# Designing a minibinder for a Pseudomonas DUF3077 protein

The target is a DUF3077 domain-containing protein from Pseudomonas, or possibly one domain of it.

Target sequence: MSIPSLGDLIVSVDHLFPAKSSELKLTIDQVKQLERIKQASGETVNVLTSGIEAIGEMMGLSEQGEMSAECVTGIGWLLKDLAGLARRLHGERYAADYKLENMSSAPQNGTSVNRGASDGGAQ

Starting minibinder: SERRRALRRFYNELAQLERYIERLLRRIRGLSPRDVRAARRFLRFSKKFRRIIRRYLRGEITAEEFQEAFRRLQDEFA

The two are predicted to dock like this:
Amino acid sequence: MSIPSLGDLIVSVDHLFPAKSSELKLTIDQVKQLERIKQASGETVNVLTSGIEAIGEMMGLSEQGEMSAECVTGIGWLLKDLAGLARRLHGERYAADYKLENMSSAPQNGTSVNRGASDGGAQ
Amino acid sequence: SERRRALRRFYNELAQLERYIERLLRRIRGLSPRDVRAARRFLRFSKKFRRIIRRYLRGEITAEEFQEAFRRLQDEFA
């Protein structure tokens, strides 16, 4: 299995920021790095999924006979691999969001993480 | 290796799909502007991603260099 098992070819948040929950403070640079990873992973998922949606629309509008058996098979393997990539990147976005929520410095009132809850993330 | 074989298949799948998308973009006239933009954005991403994959498969870059190149690709589309 293929794309979800890319291992070290794609940045792993859990490897960059091991799950030692007792290590609670992120530096300003680490917060920025995690925010960038979260944003970039999320946007890449958007590129993949919206591209797949557009491809599906084009295929639905295309005339019969445009798709050879070879083309259908290739699209099948591609859908599997793109879904796997999107799932891996969604996982990296989630992991970055978790670290930001649970490992950031406390904000001004000292009761929550420095960045507060991420937009769209759990609180 | 199994990883290299999977990447070669993925590279070929992306290349085939790009040719298909490019053909359909020239022929189909009912697509919304949003779908055209999404398809073209996917094409740009796919072509650059294939370049990274090819360099890795040719041994021109290491796994670490692949990781950095893919990160820069993601940042470009962020």

Nothing here is measured: every structure and every effect on binding comes from a predictive model.

1. What happens when the binder's Arg41, which lies against the target's Val47 from the second helix, is changed to Trp? The mutant ranks far worse than the starting design, and the model cannot place it on the target with confidence. A rigid, uncharged ring may fit poorly where a flexible, positive side chain sat.

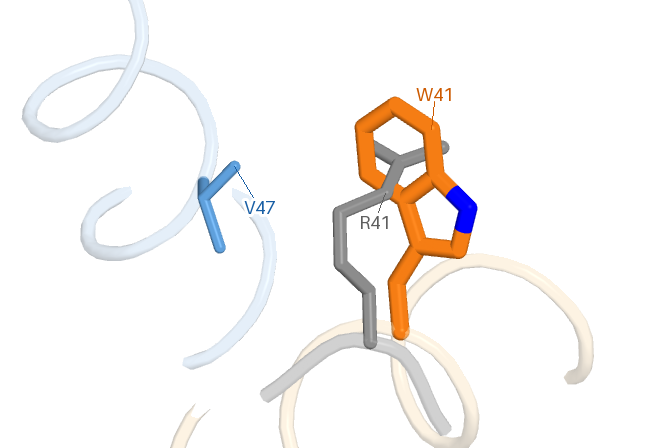
Arg41 to Trp beside the target's Val47, with the old side chain in gray, the new one in orange and target residues in blue, as in all the close-ups. In every panel, a dashed line is a polar contact in that particular model; the description keeps to bonds found in a majority of the models.

2. Arg27, in the binder's first helix, forms a salt bridge with the target's Glu66. What does Arg27 to His do? It is expected to reduce affinity sharply. His27 makes no lasting contact, and a distant bridge from binder Asp75 to target Arg36 also disappears. Histidine is shorter and mostly neutral, which probably makes it a poor partner for Glu66.

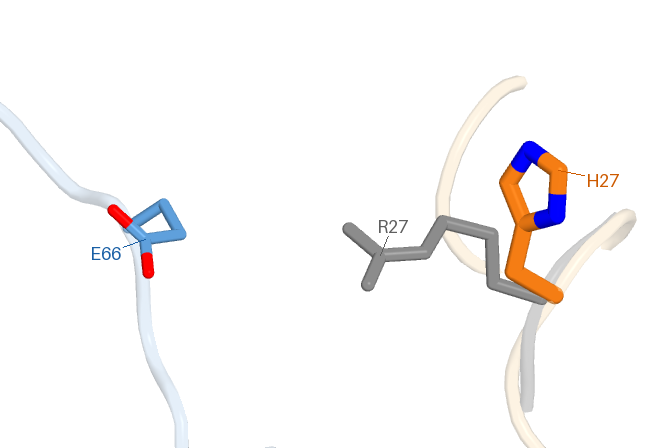
Arg27 to His, with the target's Glu66.

3. In the binder's second helix, Ala38 rests on the target's Ser50, while Ala39 grazes its Ala54 and Met58. How do Ala38 to Tyr and Ala39 to Glu fare together? They come out far behind in the prediction, with no reliable bound structure. The helix may lie too close to the target for larger side chains, though either replacement could be responsible.

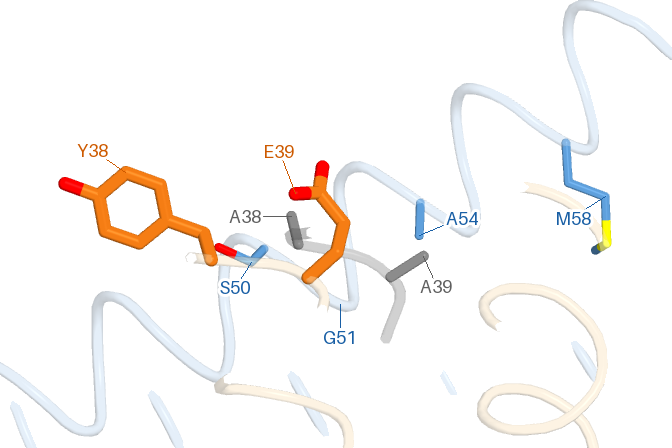
Ala38 to Tyr and Ala39 to Glu, with the target's Ser50, Gly51, Ala54 and Met58.

4. What follows from Leu24 to Tyr, at a first-helix position that touches the target's Met58? The replacement is predicted to impair binding severely. Tyr24 keeps Met58 and adds a hydrogen bond to the target's Ser62, but binder Phe10 and Leu14 lose target Leu78, and binder Tyr20 loses target Met59. The larger ring seems to shift the helix, so one new bond comes at the cost of packing elsewhere.

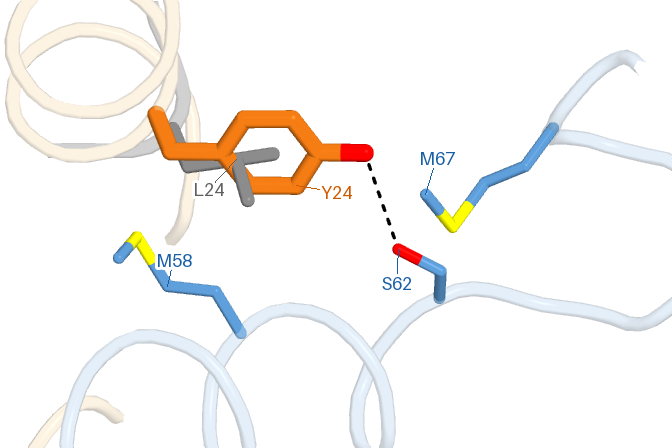
Leu24 to Tyr, with the target's Met58, Ser62 and Met67.

5. The binder's first helix presses Phe10 against the target's Ile3, Leu78, Asp81 and Leu82, and Tyr20 against its Met59, Met67, Cys71 and Ile75. What is the effect of Phe10 to Met with Tyr20 to Met? The mutant ranks about level with the starting design, which stays in place. Met10 gives up both leucines and Met20 gives up Met59. Flexible hydrophobic side chains may cover enough of this surface, or the two effects may cancel.

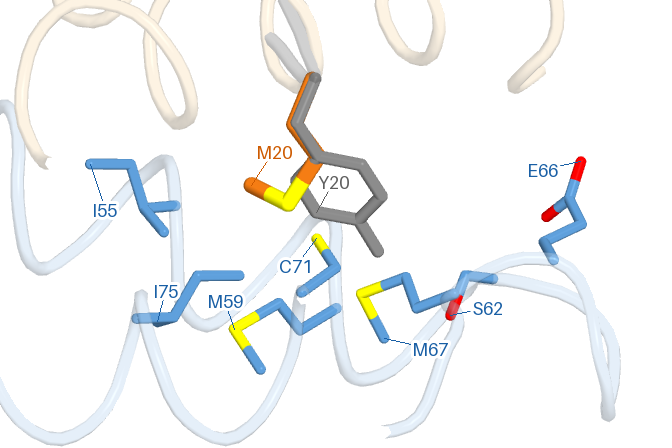
Tyr20 to Met, with target residues including Met59, Met67, Cys71 and Ile75.

6. How does the binder respond to Tyr56 to Ile together with Ala78 to Tyr? Tyr56, in its second helix, touches the target's Leu9, and its last residue, Ala78, touches the target's Gln39 and Ala40. The pair ranks much lower, and the predicted placement becomes uncertain. Lost cover over Leu9 and crowding at the chain's end are both plausible causes.

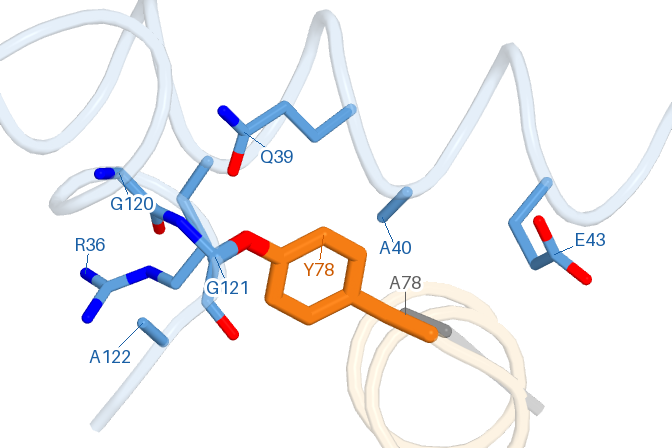
Ala78 to Tyr, with target residues including Arg36, Gln39, Ala40 and Glu43.

7. Binder Ile21, in the first helix, meets the target's Ile55 and Met58; binder Asp35, in the second, meets its Ala54 and sits near the like charge of its Glu57. Where do Ile21 to Leu and Asp35 to Phe take the design? It falls far behind in the prediction, without a dependable bound arrangement. Any relief of repulsion is apparently outweighed, perhaps by a bulky ring at a polar edge or by leucine's different branching.

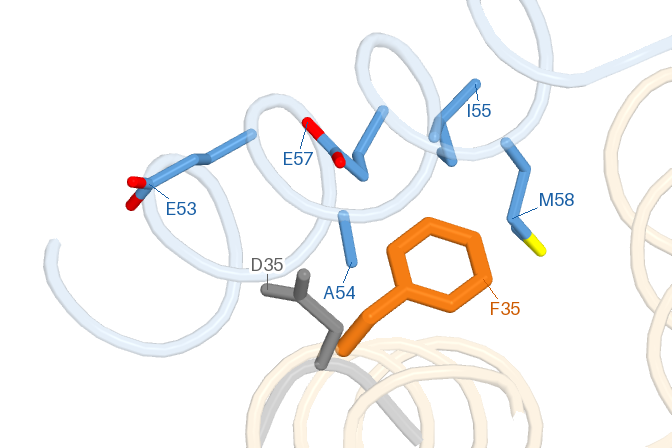
Asp35 to Phe, overlaid on the earlier design's pose, with the target's Glu53, Ala54, Ile55, Glu57 and Met58.

8. What about Gln67 to Ile? From the binder's third helix, Gln67 hydrogen-bonds to the backbone of the target's Asp8 and lies along its Leu9, Ile10 and Val11. A large reduction in affinity is expected, and the model settles on no convincing complex. Isoleucine suits hydrophobic neighbors but has no amide to offer that backbone, which suggests the hydrogen bond helps anchor the target's loop.

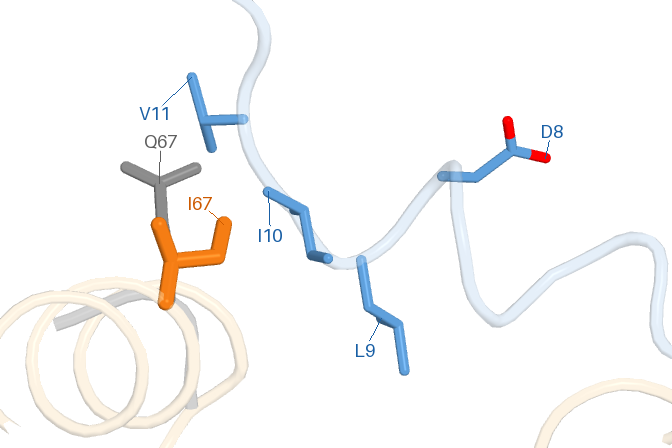
Gln67 to Ile, with the target's Asp8, Leu9, Ile10 and Val11.

9. Further along that helix, the binder's Gln74 touches the target's Ala40 and Thr44. Does Gln74 to Met change the ranking? Yes, it ranks lower. Met74 keeps both neighbors and reaches the target's Leu89, while binder Ala78 slips off target Gln39. The extra hydrophobic contact may not repay the loss of a polar group beside the threonine.

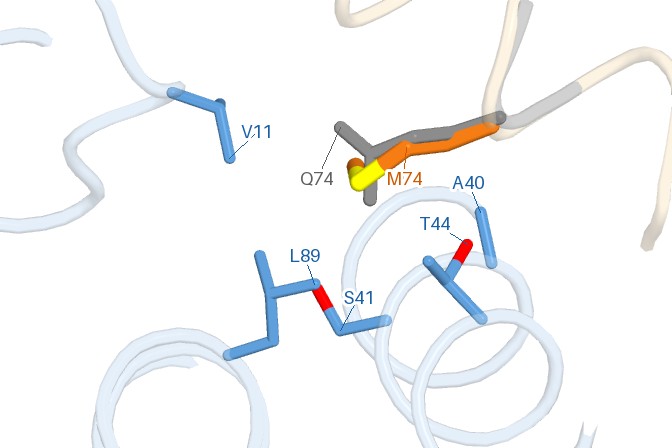
Gln74 to Met, with the target's Val11, Ala40, Ser41, Thr44 and Leu89.

10. What does Tyr20 to Glu do, given that this binder ring covers the target's Met59, Met67, Cys71 and Ile75? It is predicted to improve binding, and the mutant becomes the current lead. Glu20 touches only Cys71. Elsewhere, binder Ala78 leaves target Gln39, and binder Asp35 approaches another like charge, target Glu53. These contacts do not explain the gain. Glutamate might stabilize its own helix by pairing with nearby binder arginines, but that is conjecture.

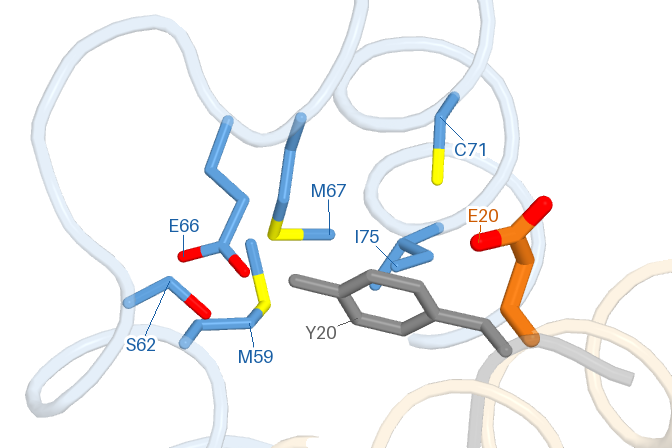
Tyr20 to Glu, with target residues including Met59, Met67, Cys71 and Ile75.

11. In the current lead, binder Ile21 sits against the target's Ile55 and Met58, and binder Arg27 only brushes its Glu66. What comes of Ile21 to Met with Arg27 to Lys? The mutant comes out ahead in the prediction and takes over as the current lead, keeping Glu20. Met21 holds the same partners, Lys27 forms a salt bridge with Glu66, and binder Arg23 gains both a bridge and a backbone hydrogen bond to that glutamate. Better charge pairing may be the reason, or methionine's adaptable fit; the credit cannot be divided.

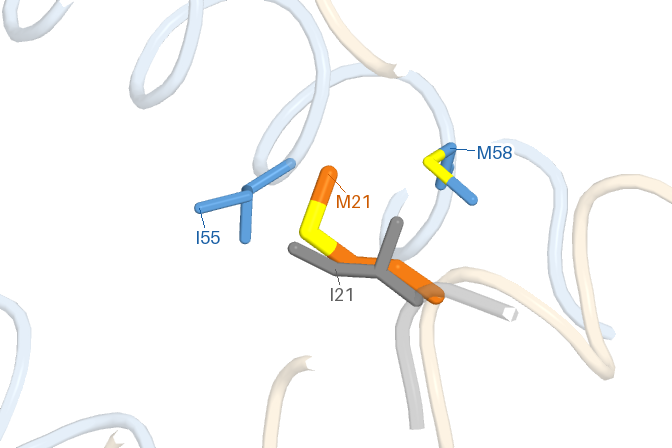
Ile21 to Met, with the target's Ile55 and Met58.

12. Near the start of the binder's first helix, Ala6 hardly reaches the target's Met1. Does Ala6 to Met matter? Predicted binding is essentially unchanged, and the replacement is not kept. Met6 does settle against the target's Met1 and Ser5, but contact with a probably mobile chain end may be worth little.

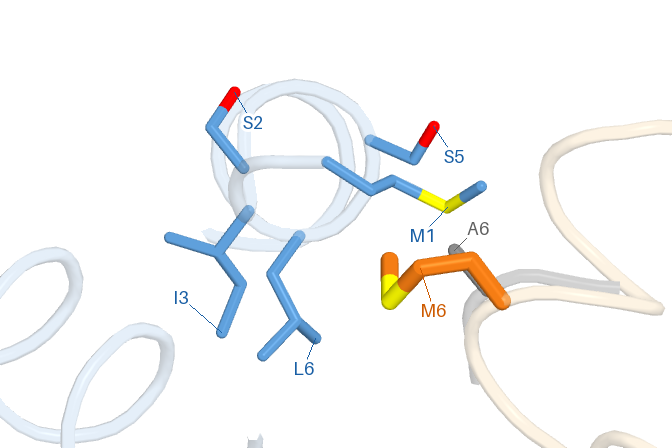
Ala6 to Met, with the target's Met1, Ser2, Ile3, Ser5 and Leu6.

13. How does Glu20 to Tyr perform alongside Asp35 to Ser? Binder Glu20 touches the target's Cys71, and binder Asp35 lies near its negative Glu57. The mutant ranks about the same as the current lead, which is retained. Tyr20 adds the target's Met67 and Ile75, Ser35 touches Ala54 and hydrogen-bonds to Glu57, and the backbone of binder Ser32 bonds to Glu57 too. Since tyrosine earlier ranked below glutamate, trading repulsion for a hydrogen bond at position 35 may offset its return.

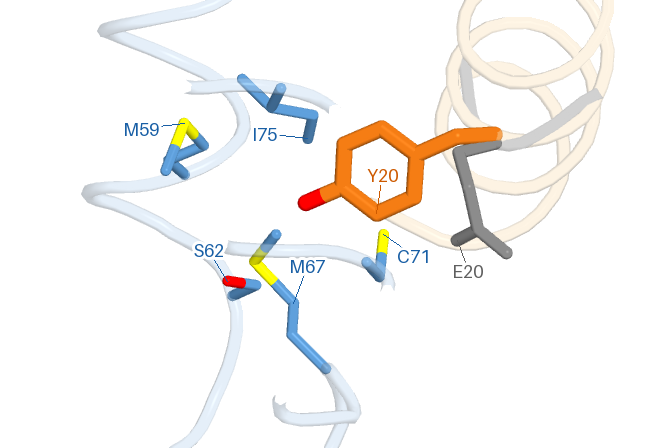
Glu20 to Tyr, with the target's Met59, Ser62, Met67, Cys71 and Ile75.

14. With binder Glu20 on the target's Cys71 and binder Ala38 on its Ser50, what do Glu20 to Gln and Ala38 to Leu bring? They are expected to reduce affinity greatly. Both new residues keep those partners, and binder Arg34 gains a bridge to target Glu53. However, the binder loses its Arg23 bridge to Glu66, its Leu14 contact with Leu78 and its Leu31 contact with Glu57. Bulk at position 38 is again a suspect, though the lost charge at position 20 could also count.

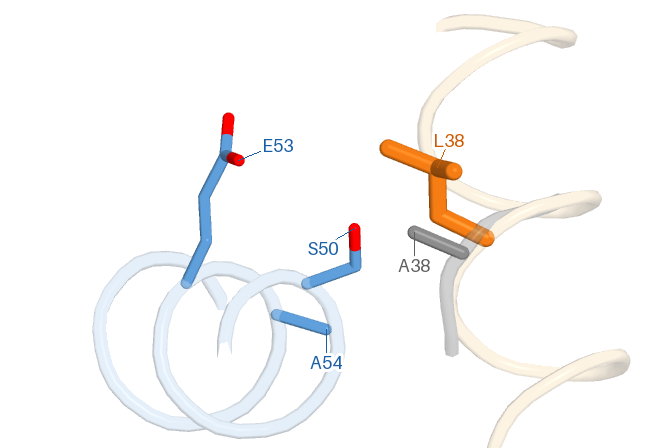
Ala38 to Leu, with the target's Ser50, Glu53 and Ala54.

15. What results from Phe10 to Ile plus Asp75 to Glu? Binder Phe10 lies among the target's Ile3, Leu78, Asp81 and Leu82, and Asp75, in the binder's third helix, bridges to the target's Arg36. This mutant ranks worse than the current lead. Ile10 touches only Leu6 and Asp81, Glu75 scarcely meets Arg36, and binder Arg3 and Gln67 lose their bonds to target Asp8. Methionine at position 10 also left the leucines, with little effect, so isoleucine's shape or the weakened polar links seem likelier causes.

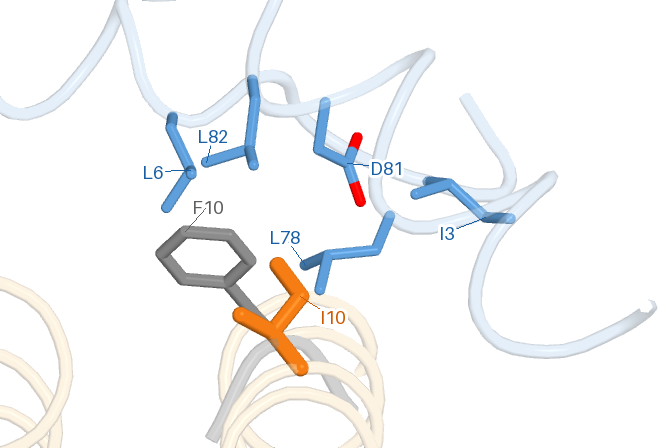
Phe10 to Ile, with the target's Ile3, Leu6, Leu78, Asp81 and Leu82.

16. Phe45, in the binder's second helix, spans the target's Thr44, Val47 and Leu48. What if Phe45 to Tyr is combined with Asp75 to Thr, at the binder's bridge to target Arg36? The prediction puts this mutant well behind the current lead, by a large margin. Tyr45 retains only Val47, Thr75 holds no stable contact, and the bridges from binder Arg23 to Glu66 and binder Arg41 to Glu43 vanish. A hydroxyl may be unwelcome in this largely hydrophobic patch, and threonine lacks the charge to pair with Arg36; either could contribute.

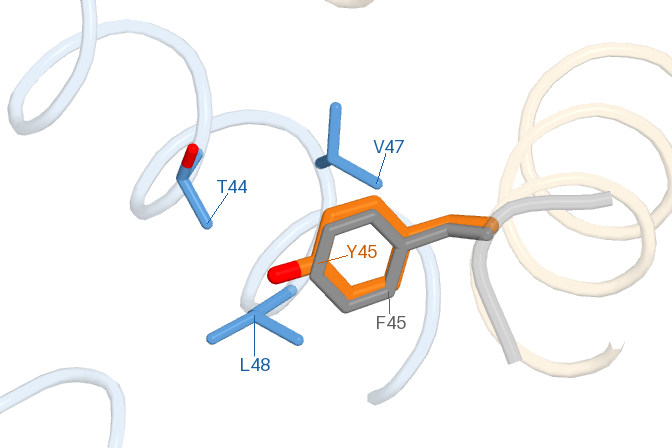
Phe45 to Tyr, with the target's Thr44, Val47 and Leu48.

17. Binder Glu13, in the first helix, touches the target's Leu78 near its like-charged Asp81, while binder Arg41 touches Val47 and now bridges to the target's Glu43. How do Glu13 to Gln and Arg41 to Phe compare with the current lead? Together they are predicted to impair binding. Gln13 keeps Leu78 without the repulsion, and Phe41 keeps Val47 without the bridge. Given the earlier tryptophan result, losing the arginine is the likelier cause, although the two replacements are not separated.

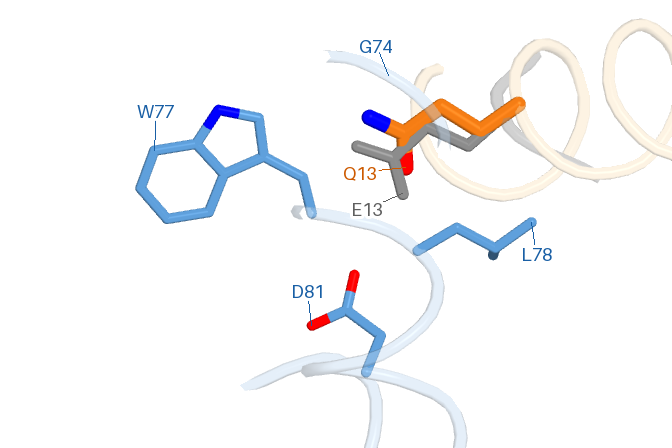
Glu13 to Gln, with the target's Gly74, Trp77, Leu78 and Asp81.

18. What does Ala6 to Thr do, where the binder just skims the target's Met1? The ranking barely moves, and alanine stays. Thr6 makes only a glancing contact with the target's Ser2. As with methionine, the position appears too peripheral to have much influence.

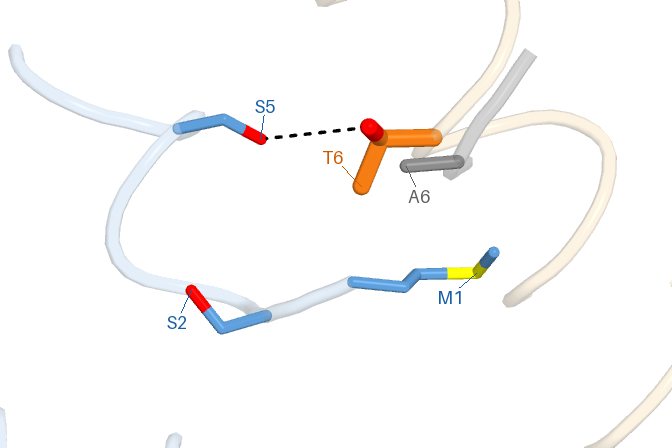
Ala6 to Thr, with the target's Met1, Ser2 and Ser5.

The best design overall is the eleventh mutant, carrying Tyr20 to Glu, Ile21 to Met and Arg27 to Lys. It ranks far higher than the starting design, and its interface is predicted with confidence.

Final minibinder: SERRRALRRFYNELAQLEREMERLLRKIRGLSPRDVRAARRFLRFSKKFRRIIRRYLRGEITAEEFQEAFRRLQDEFA

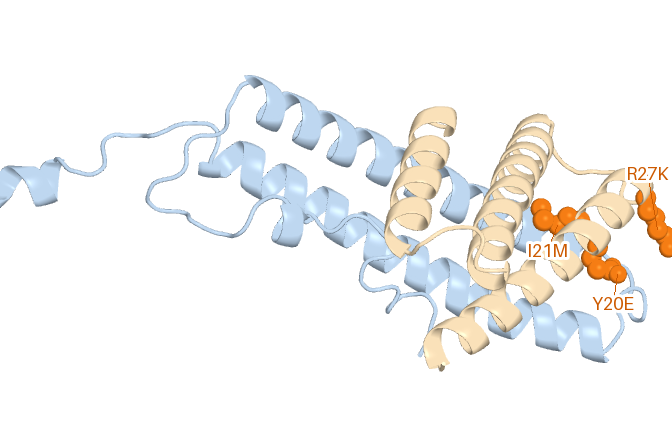
The whole final complex, with the target in pale blue, the binder in pale orange and side chains that differ from the start as orange spheres.

What does this target want from a binder? The predictions favor a hydrophobic center bordered by polar anchors. The binder's Phe10, Leu14, Leu17, Met21, Leu24, Leu25 and Ile28 cover a target surface that includes Ile55, Met58 and Leu78. Its Phe42, Phe45, Phe49, Phe70 and Phe77 meet another that includes Val47, Leu48, Leu82, Leu85 and Leu89. Many of these positions are never varied, so their importance is inferred from the modelled contacts.

Around that center, the predictions favor long, positive binder side chains at 23 and 27 for the target's Glu66, and arginine at 41 for its Glu43. They also favor glutamine at 67 for the backbone of the target's Asp8, and at 74, where it hydrogen-bonds to the target's Thr44 in the final model. Binder position 20 does better with glutamate than with tyrosine, while position 6 is indifferent to the changes tried. Paired replacements give weaker support for keeping the binder's Ala38 small, its Phe45 free of a hydroxyl and its Asp75 opposite the target's Arg36.

The predictions argue against large rings at binder positions 24 and 41, histidine at 27, and hydrophobic substitutes for the glutamines at 67 and 74. A new contact is not enough by itself, especially when the replacement that makes it loosens packing or polar links elsewhere.